# A nanobody against a Nudix hydrolase domain

How does a binder cover greasy side chains when charges of both signs lie close by? This site on a Nudix hydrolase domain-containing protein from Cystobacterineae poses that problem: nonpolar surfaces favor burial, while charged groups need water or a partner. Every structure and binding outcome here is predicted, and none is measured.

Target sequence: MKRWVDALARTGYRGAYTLARLYWLVRHPRTEGVFVGVWHAGRVLLLQNSYKHQLSMPGGGMDGGESPEQAGARELHEEVGLRVEASTLRPVFETVGTSENKDDHVRFLELDVDHEPTLTIDDREVTWAAFIDLDTALRLPVSPLVRAYLEHARSRR

Starting nanobody: EVQLQASGGGFVQPGGSLRLSCAASGSIRSIYIVGWFRQAPGKEREFVSAILIRRGDSSYYADSVKGRFTISRDNSKNTVYLQMNSLRAEDTATYYCAPVEEASRGDNDDYWGQGTQVTVSS

Here is the predicted structure of the unmutated complex.
Amino acid sequence: MKRWVDALARTGYRGAYTLARLYWLVRHPRTEGVFVGVWHAGRVLLLQNSYKHQLSMPGGGMDGGESPEQAGARELHEEVGLRVEASTLRPVFETVGTSENKDDHVRFLELDVDHEPTLTIDDREVTWAAFIDLDTALRLPVSPLVRAYLEHARSRR
Amino acid sequence: EVQLQASGGGFVQPGGSLRLSCAASGSIRSIYIVGWFRQAPGKEREFVSAILIRRGDSSYYADSVKGRFTISRDNSKNTVYLQMNSLRAEDTATYYCAPVEEASRGDNDDYWGQGTQVTVSS
Repeated sequence: MKRWVDALARTGYRGAYTLARLYWLVRHPRTEGVFVGVWHAGRVLLLQNSYKHQLSMPGGGMDGGESPEQAGARELHEEVGLRVEASTLRPVFETVGTSENKDDHVRFLELDVDHEPTLTIDDREVTWAAFIDLDTALRLPVSPLVRAYLEHARSRR
Repeated sequence: EVQLQASGGGFVQPGGSLRLSCAASGSIRSIYIVGWFRQAPGKEREFVSAILIRRGDSSYYADSVKGRFTISRDNSKNTVYLQMNSLRAEDTATYYCAPVEEASRGDNDDYWGQGTQVTVSS
């Protein structure tokens, strides 16, 4: 029974994703997004979304009325179970690009932690997360946006 | 908690081949990314190859080994392999395998184990 319920949930999730892509094709809206580089001892937090092939970092779209820092804090909690104050997230990098018939404005925030936090993943949208050293992260199949951030971080850290 | 053990090294002439094995003490599916690393005397340890378990076994390679090395796994034996072809003298090193997240910690040399020696010489 649980396997069938899980399969139905995954199917419904794909259906919603497909509808969202159709919406983008028709409307061509501009999206606002954030990613958060969480750093511990020279390692950055990477994760795997269930619906993507490439590795990413915590992040997502901004809800109406949120600052980028508020969205970043929310996504950290939702995706990896981290509770942080929005004021501790520092904006460090941003980019604007066009991908798959949409314009994206993406802001990157940073957080440095003194101790490696315990992560709690939701198992529906995020299937894996871990701290990976910068040099190794740059050699893994990360998304182009995350790669651009990591290259920027390499020049500063 | 799953431990990885590298084996299969040896002596080989330039242009030869070797296959290294990375055996897991438990279910390898508990490890998301298995990496191969190598260290030659007097050099820093460097990345060689990685395989992303459970995501179609996507593989990734350092530029110096692309086209010559192939990473793969046999889930039924809890083992990741590194097939090394067209070996060169500069491939001489001790080879290690580790979960990439553990290798990224960099804080305990004992974690890497003994590795397996690959020597390429005439």

Numbering runs sequentially along each chain, without an antibody scheme. Initially, binder Y32, I33 and L52 rest against target W128, L140 and P141, while CDR3 meets the strand from A130 to D133. Each variant is built on the incumbent, the best design so far, and compared with it.

## The CDR loops across the site

The predicted effect of G106P, in CDR3, is strongly favorable for binding. Glycine has no lasting contact, whereas proline lies against target R43. The ring adds nonpolar surface and may also stiffen the loop, lowering the cost of ordering it. This variant becomes the incumbent.

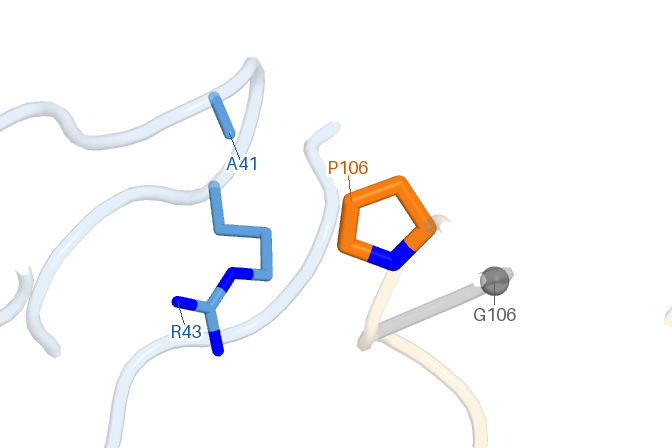
G106P near target A41 and R43, with the old side chain gray, the new one orange and target residues blue. Only one of the repeated predictions is pictured each time, with dashes for its possible hydrogen bonds; some don't hold up in repeat predictions, and the text doesn't count them.

The takeaway for R55H+P106L is that predicted binding deteriorates sharply. In CDR2, histidine removes a positive charge near target R14, touches Q48 and hydrogen-bonds to the K52 backbone. Leucine at 106 trades target R43 for A41. These plausible contacts do not explain the loss, and the pair is dropped.

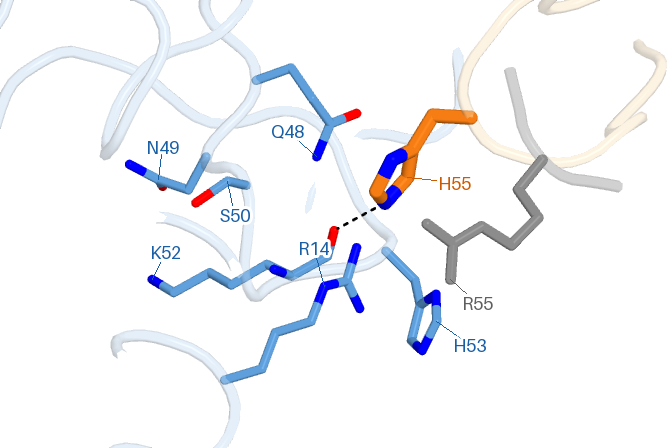
R55H beside target R14, Q48 and K52.

Compared with the incumbent, I33V+A50M+E101W+S104W shows a large loss of predicted affinity. No reliable pose emerges. The mutations shrink a CDR1 contact with target W128 and L140, enlarge CDR2 position 50, and put bulky rings in CDR3, removing serine's side-chain hydrogen bonding near target D133. Any could be responsible, and none is kept.

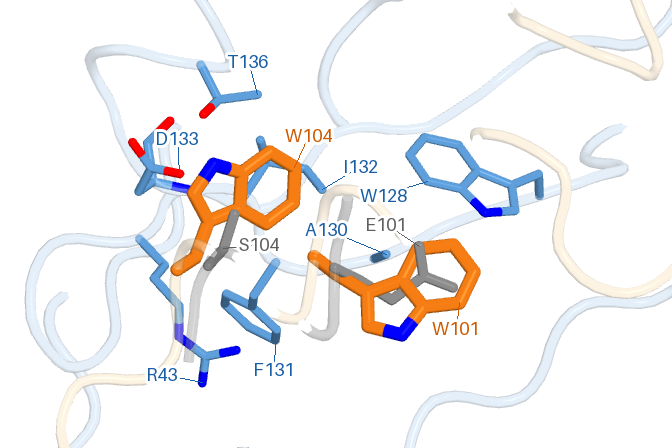
S104W and E101W laid onto the earlier pose, near target A130, I132 and D133.

Under Y32N+S104K, predicted binding is better. In CDR1, asparagine keeps tyrosine's contact with target W128 but loses Q48. Lysine replaces serine's hydrogen bonds with salt bridges to target D133 and D135, a natural match for an acidic patch. Elsewhere, binder R54 gains a hydrogen bond to the target T127 backbone, and binder E101 and R105 engage R43. Both mutations carry forward, though their contributions cannot be separated.

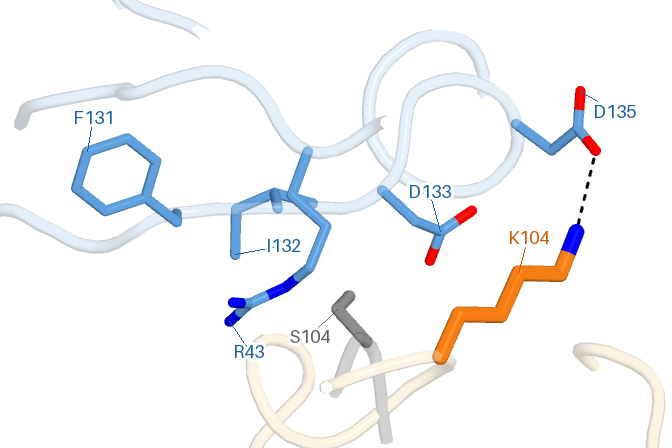
S104K beside target D133 and D135.

## Around target L140 and P141

With A50L introduced, predicted affinity falls steeply. This CDR2 alanine only grazes target L140, and with leucine the complex cannot be placed reliably. Since methionine here also belongs to a variant without a settled pose, space is probably tight. Alanine stays.

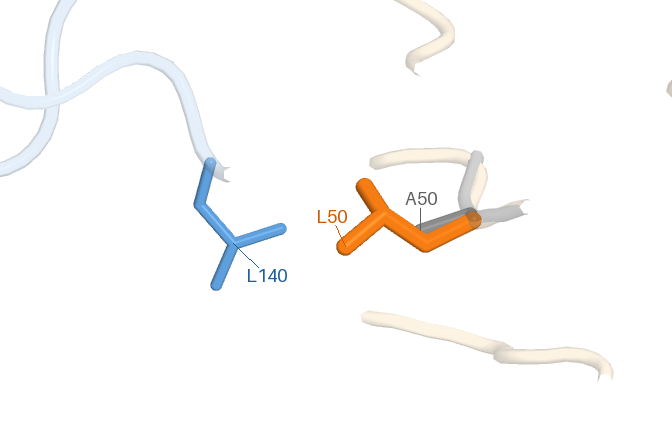
A50L laid onto the earlier pose, near target L140.

For L52S, the computed effect on binding is strongly unfavorable. This CDR2 leucine covers target P141, while serine makes no steady contact. New contacts from binder R55 and V100 do not compensate, and binder P106 loses target A41. A small hydroxyl side chain seems a poor cover for proline's nonpolar ring, so leucine remains.

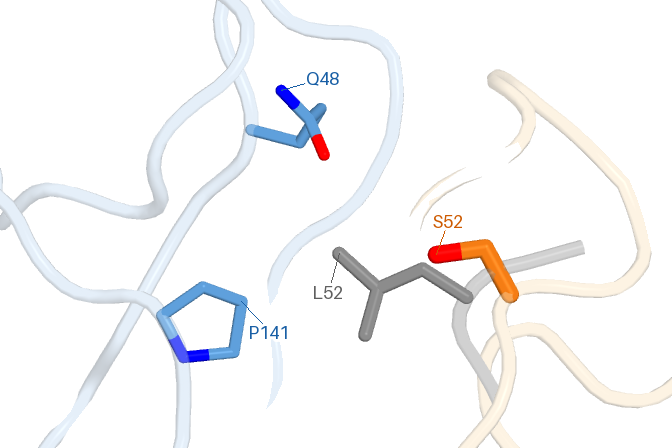
L52S near target Q48 and P141.

The takeaway for I33L is a severe decline in predicted binding. Isoleucine nestles against target W128 and L140, but its isomer yields no dependable pose. Branching may matter in this background, since hydrophobicity hardly changes. The incumbent stands.

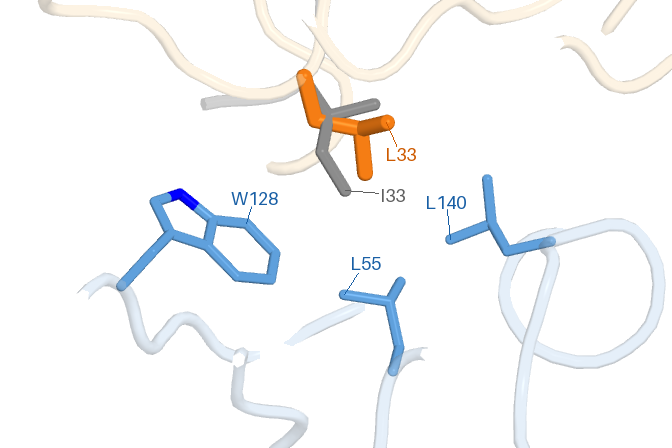
I33L near target L55, W128 and L140.

## CDR2 and the target loop around K52

Relative to the incumbent, R55W gains predicted affinity. Arginine hydrogen-bonds to the backbone of target N49, S50 and K52, but sits near the like-charged R14. Tryptophan spreads over Q48, S50, K52 and H53 and hydrogen-bonds to Q48. Binder N32 also bonds to target Q48, and binder P106 reaches H40. Broad packing probably matters more than charge removal alone, given the earlier loss with histidine, although that variant carries a second mutation. W55 is adopted.

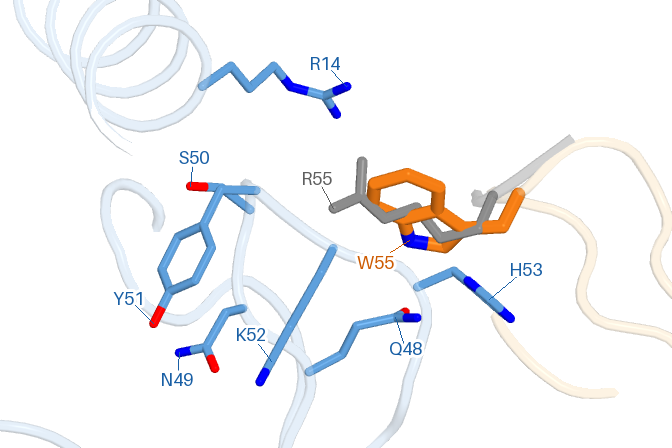
R55W against target Q48 and S50 to H53, with R14 also drawn.

Under W55R+E101D, predicted binding is far worse. The pair removes the tryptophan and shortens the CDR3 glutamate, which touches target A130 and bonds to R43 through its own backbone. No trustworthy pose remains. The previous incumbent has a pose and differs from this variant only at 101, which points to aspartate being too short. Both mutations are discarded.

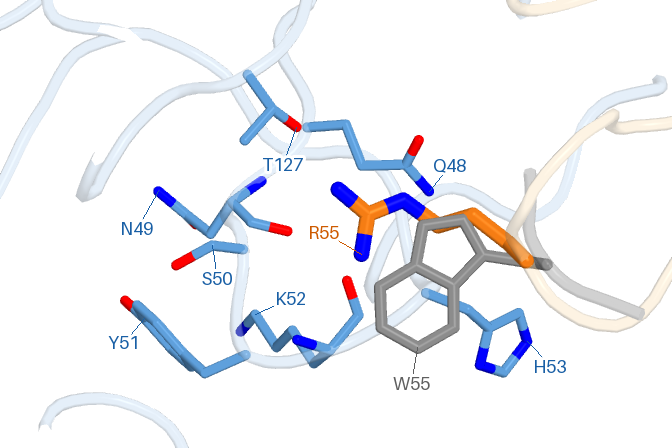
W55R laid onto the earlier pose, near target Q48 to H53 and T127.

## CDR3 beside target R43 and D133, with neighboring loops

With A103D introduced, modelled affinity drops sharply. Alanine merely brushes target R43, D133 and T136, and aspartate leaves the pose unresolved. Repulsion from D133 is one possible cause, so alanine is retained.

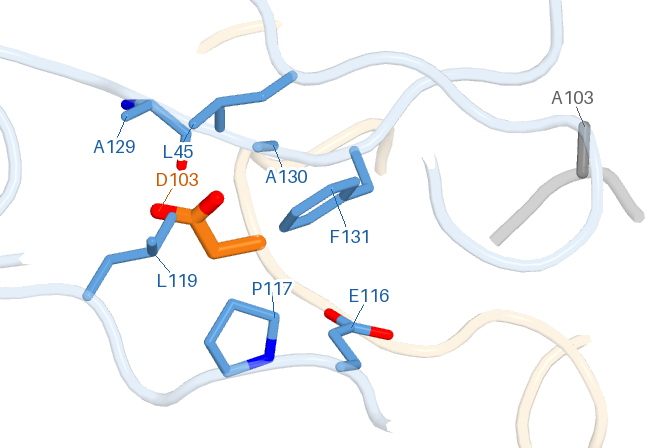
A103D laid onto the earlier pose, with target E116, A129, A130 and F131 among the residues drawn.

The predicted effect of I33L+A103N is about neutral. Leucine now keeps the contacts with target W128 and L140, and uncharged asparagine hydrogen-bonds to D133. However, binder L52 loses target P141, W55 loses its bond to Q48, and V100 loses T136. Leucine at 33 is thus tolerated in some settings, perhaps helped by N103 or W55. The incumbent is unchanged.

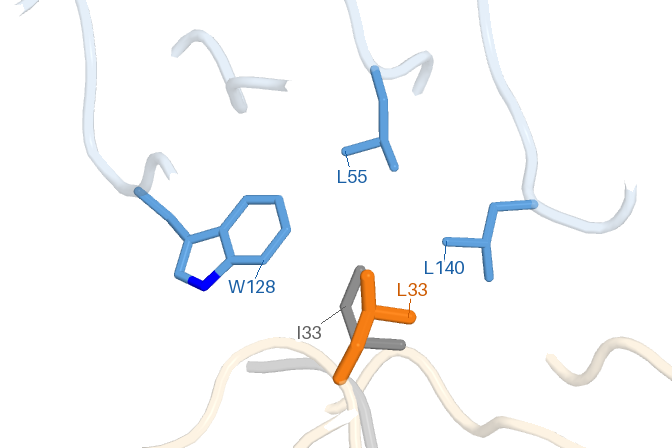
I33L beside target L55, W128 and L140.

The takeaway for L52M+D57G+A103Y+P106L is that predicted binding improves. Methionine still covers target P141, and CDR2 position 57 has no steady contact before or after. Tyrosine leans on target D133, while leucine preserves proline's contacts with H40 and A41. The gain comes despite losing the bond from binder W55 to target Q48, the V100 contact with T136 and the K104 salt bridge to D135. No single mutation can take credit, but leucine at 106 is evidently acceptable here. All four carry forward.

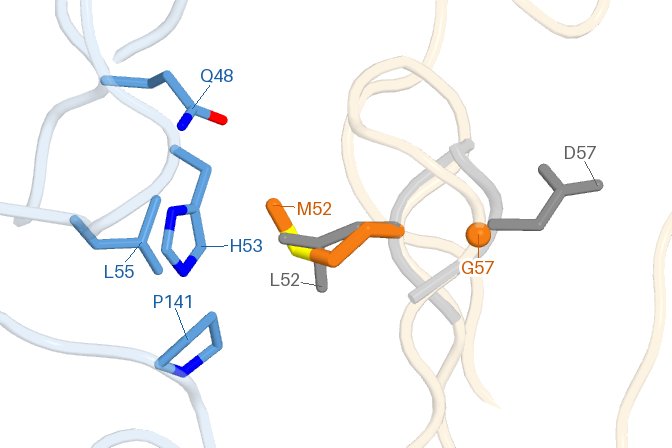
L52M and D57G near target Q48, H53, L55 and P141.

Against this incumbent, Y103D shows a large loss of predicted affinity. It replaces the ring resting on target D133 with a like charge, and no credible pose results. This echoes A103D, and tyrosine stays.

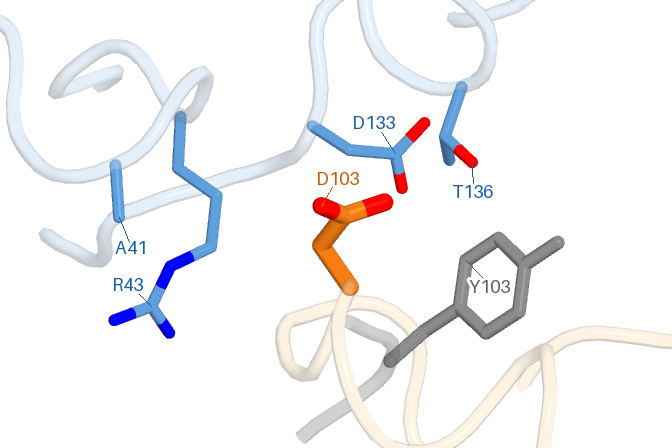
Y103D near target R43, D133 and T136.

Under E101I, computed binding is much worse. Glutamate touches target A130 and bonds to R43 through its backbone, whereas isoleucine gives no settled arrangement. Although isoleucine has the same backbone groups, its branching may disturb the loop. With aspartate also faring badly, both length and polarity may matter, and glutamate is kept.

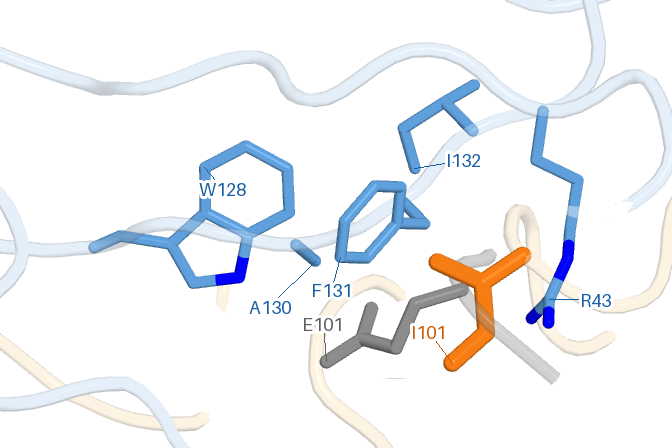
E101I near target R43, W128 and A130.

With R105F introduced, predicted affinity plummets. Arginine forms a salt bridge to target E116 and lies against R43 despite their shared charge. Phenylalanine cannot make that bridge, and the pose becomes uncertain. The bridge seems to outweigh the repulsion, so arginine remains.

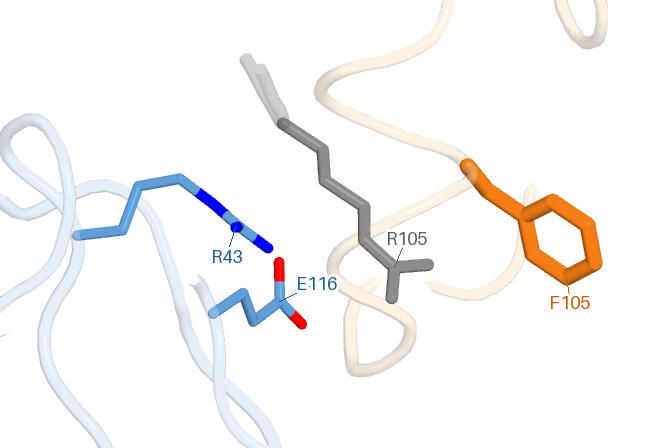
R105F laid onto the earlier pose, near target R43 and E116.

For Y103K, the predicted effect is strongly unfavorable. Lysine might seem a good partner for target D133, yet swapping out tyrosine leaves no convincing pose. Target R43 and binder K104 and R105 already bring positive charge nearby. Since both signs fare badly, position 103 appears to prefer an uncharged residue. The incumbent stands.

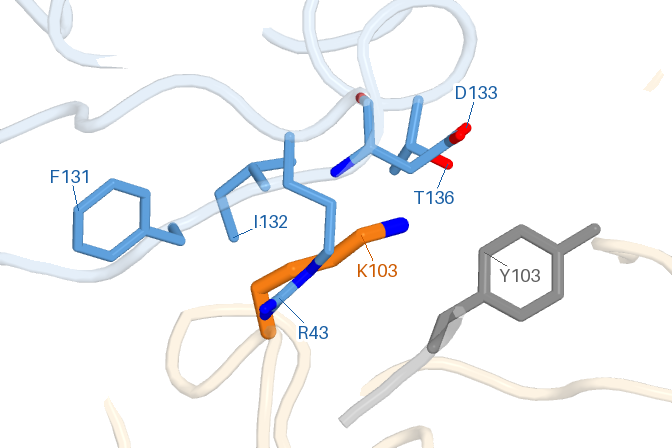
Y103K laid onto the earlier pose, near target R43, D133 and T136.

## The whole interface

The best design overall carries Y32N+L52M+R55W+D57G+A103Y+S104K+G106L. It is predicted to bind far better than the start, with a confidently modelled interface.

Final nanobody: EVQLQASGGGFVQPGGSLRLSCAASGSIRSINIVGWFRQAPGKEREFVSAIMIRWGGSSYYADSVKGRFTISRDNSKNTVYLQMNSLRAEDTATYYCAPVEEYKRLDNDDYWGQGTQVTVSS

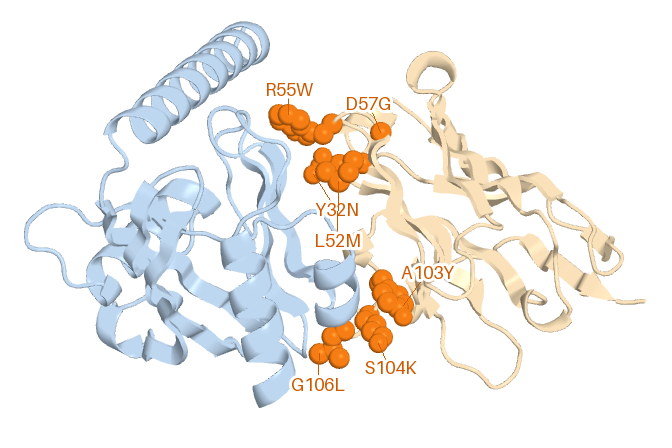
The final complex, with the target pale blue, the binder pale orange and side chains that differ from the start as orange spheres.

The predictions favor nonpolar cover for the target's hydrophobic patch: binder I33 on W128 and L140, and leucine or methionine at 52 on P141. They favor a broad aromatic ring at 55 against target Q48 and the K52 loop, with N32 able to hydrogen-bond to Q48.

In CDR3, they favor glutamate at 101 beside target A130, an uncharged residue at 103, lysine at 104 for D133, arginine at 105 for E116, and proline or leucine at 106 near H40 and A41. They disfavor bulk at 50, a small polar residue at 52, shortening or branching at 101, either charge at 103, and giving up the salt bridge at 105.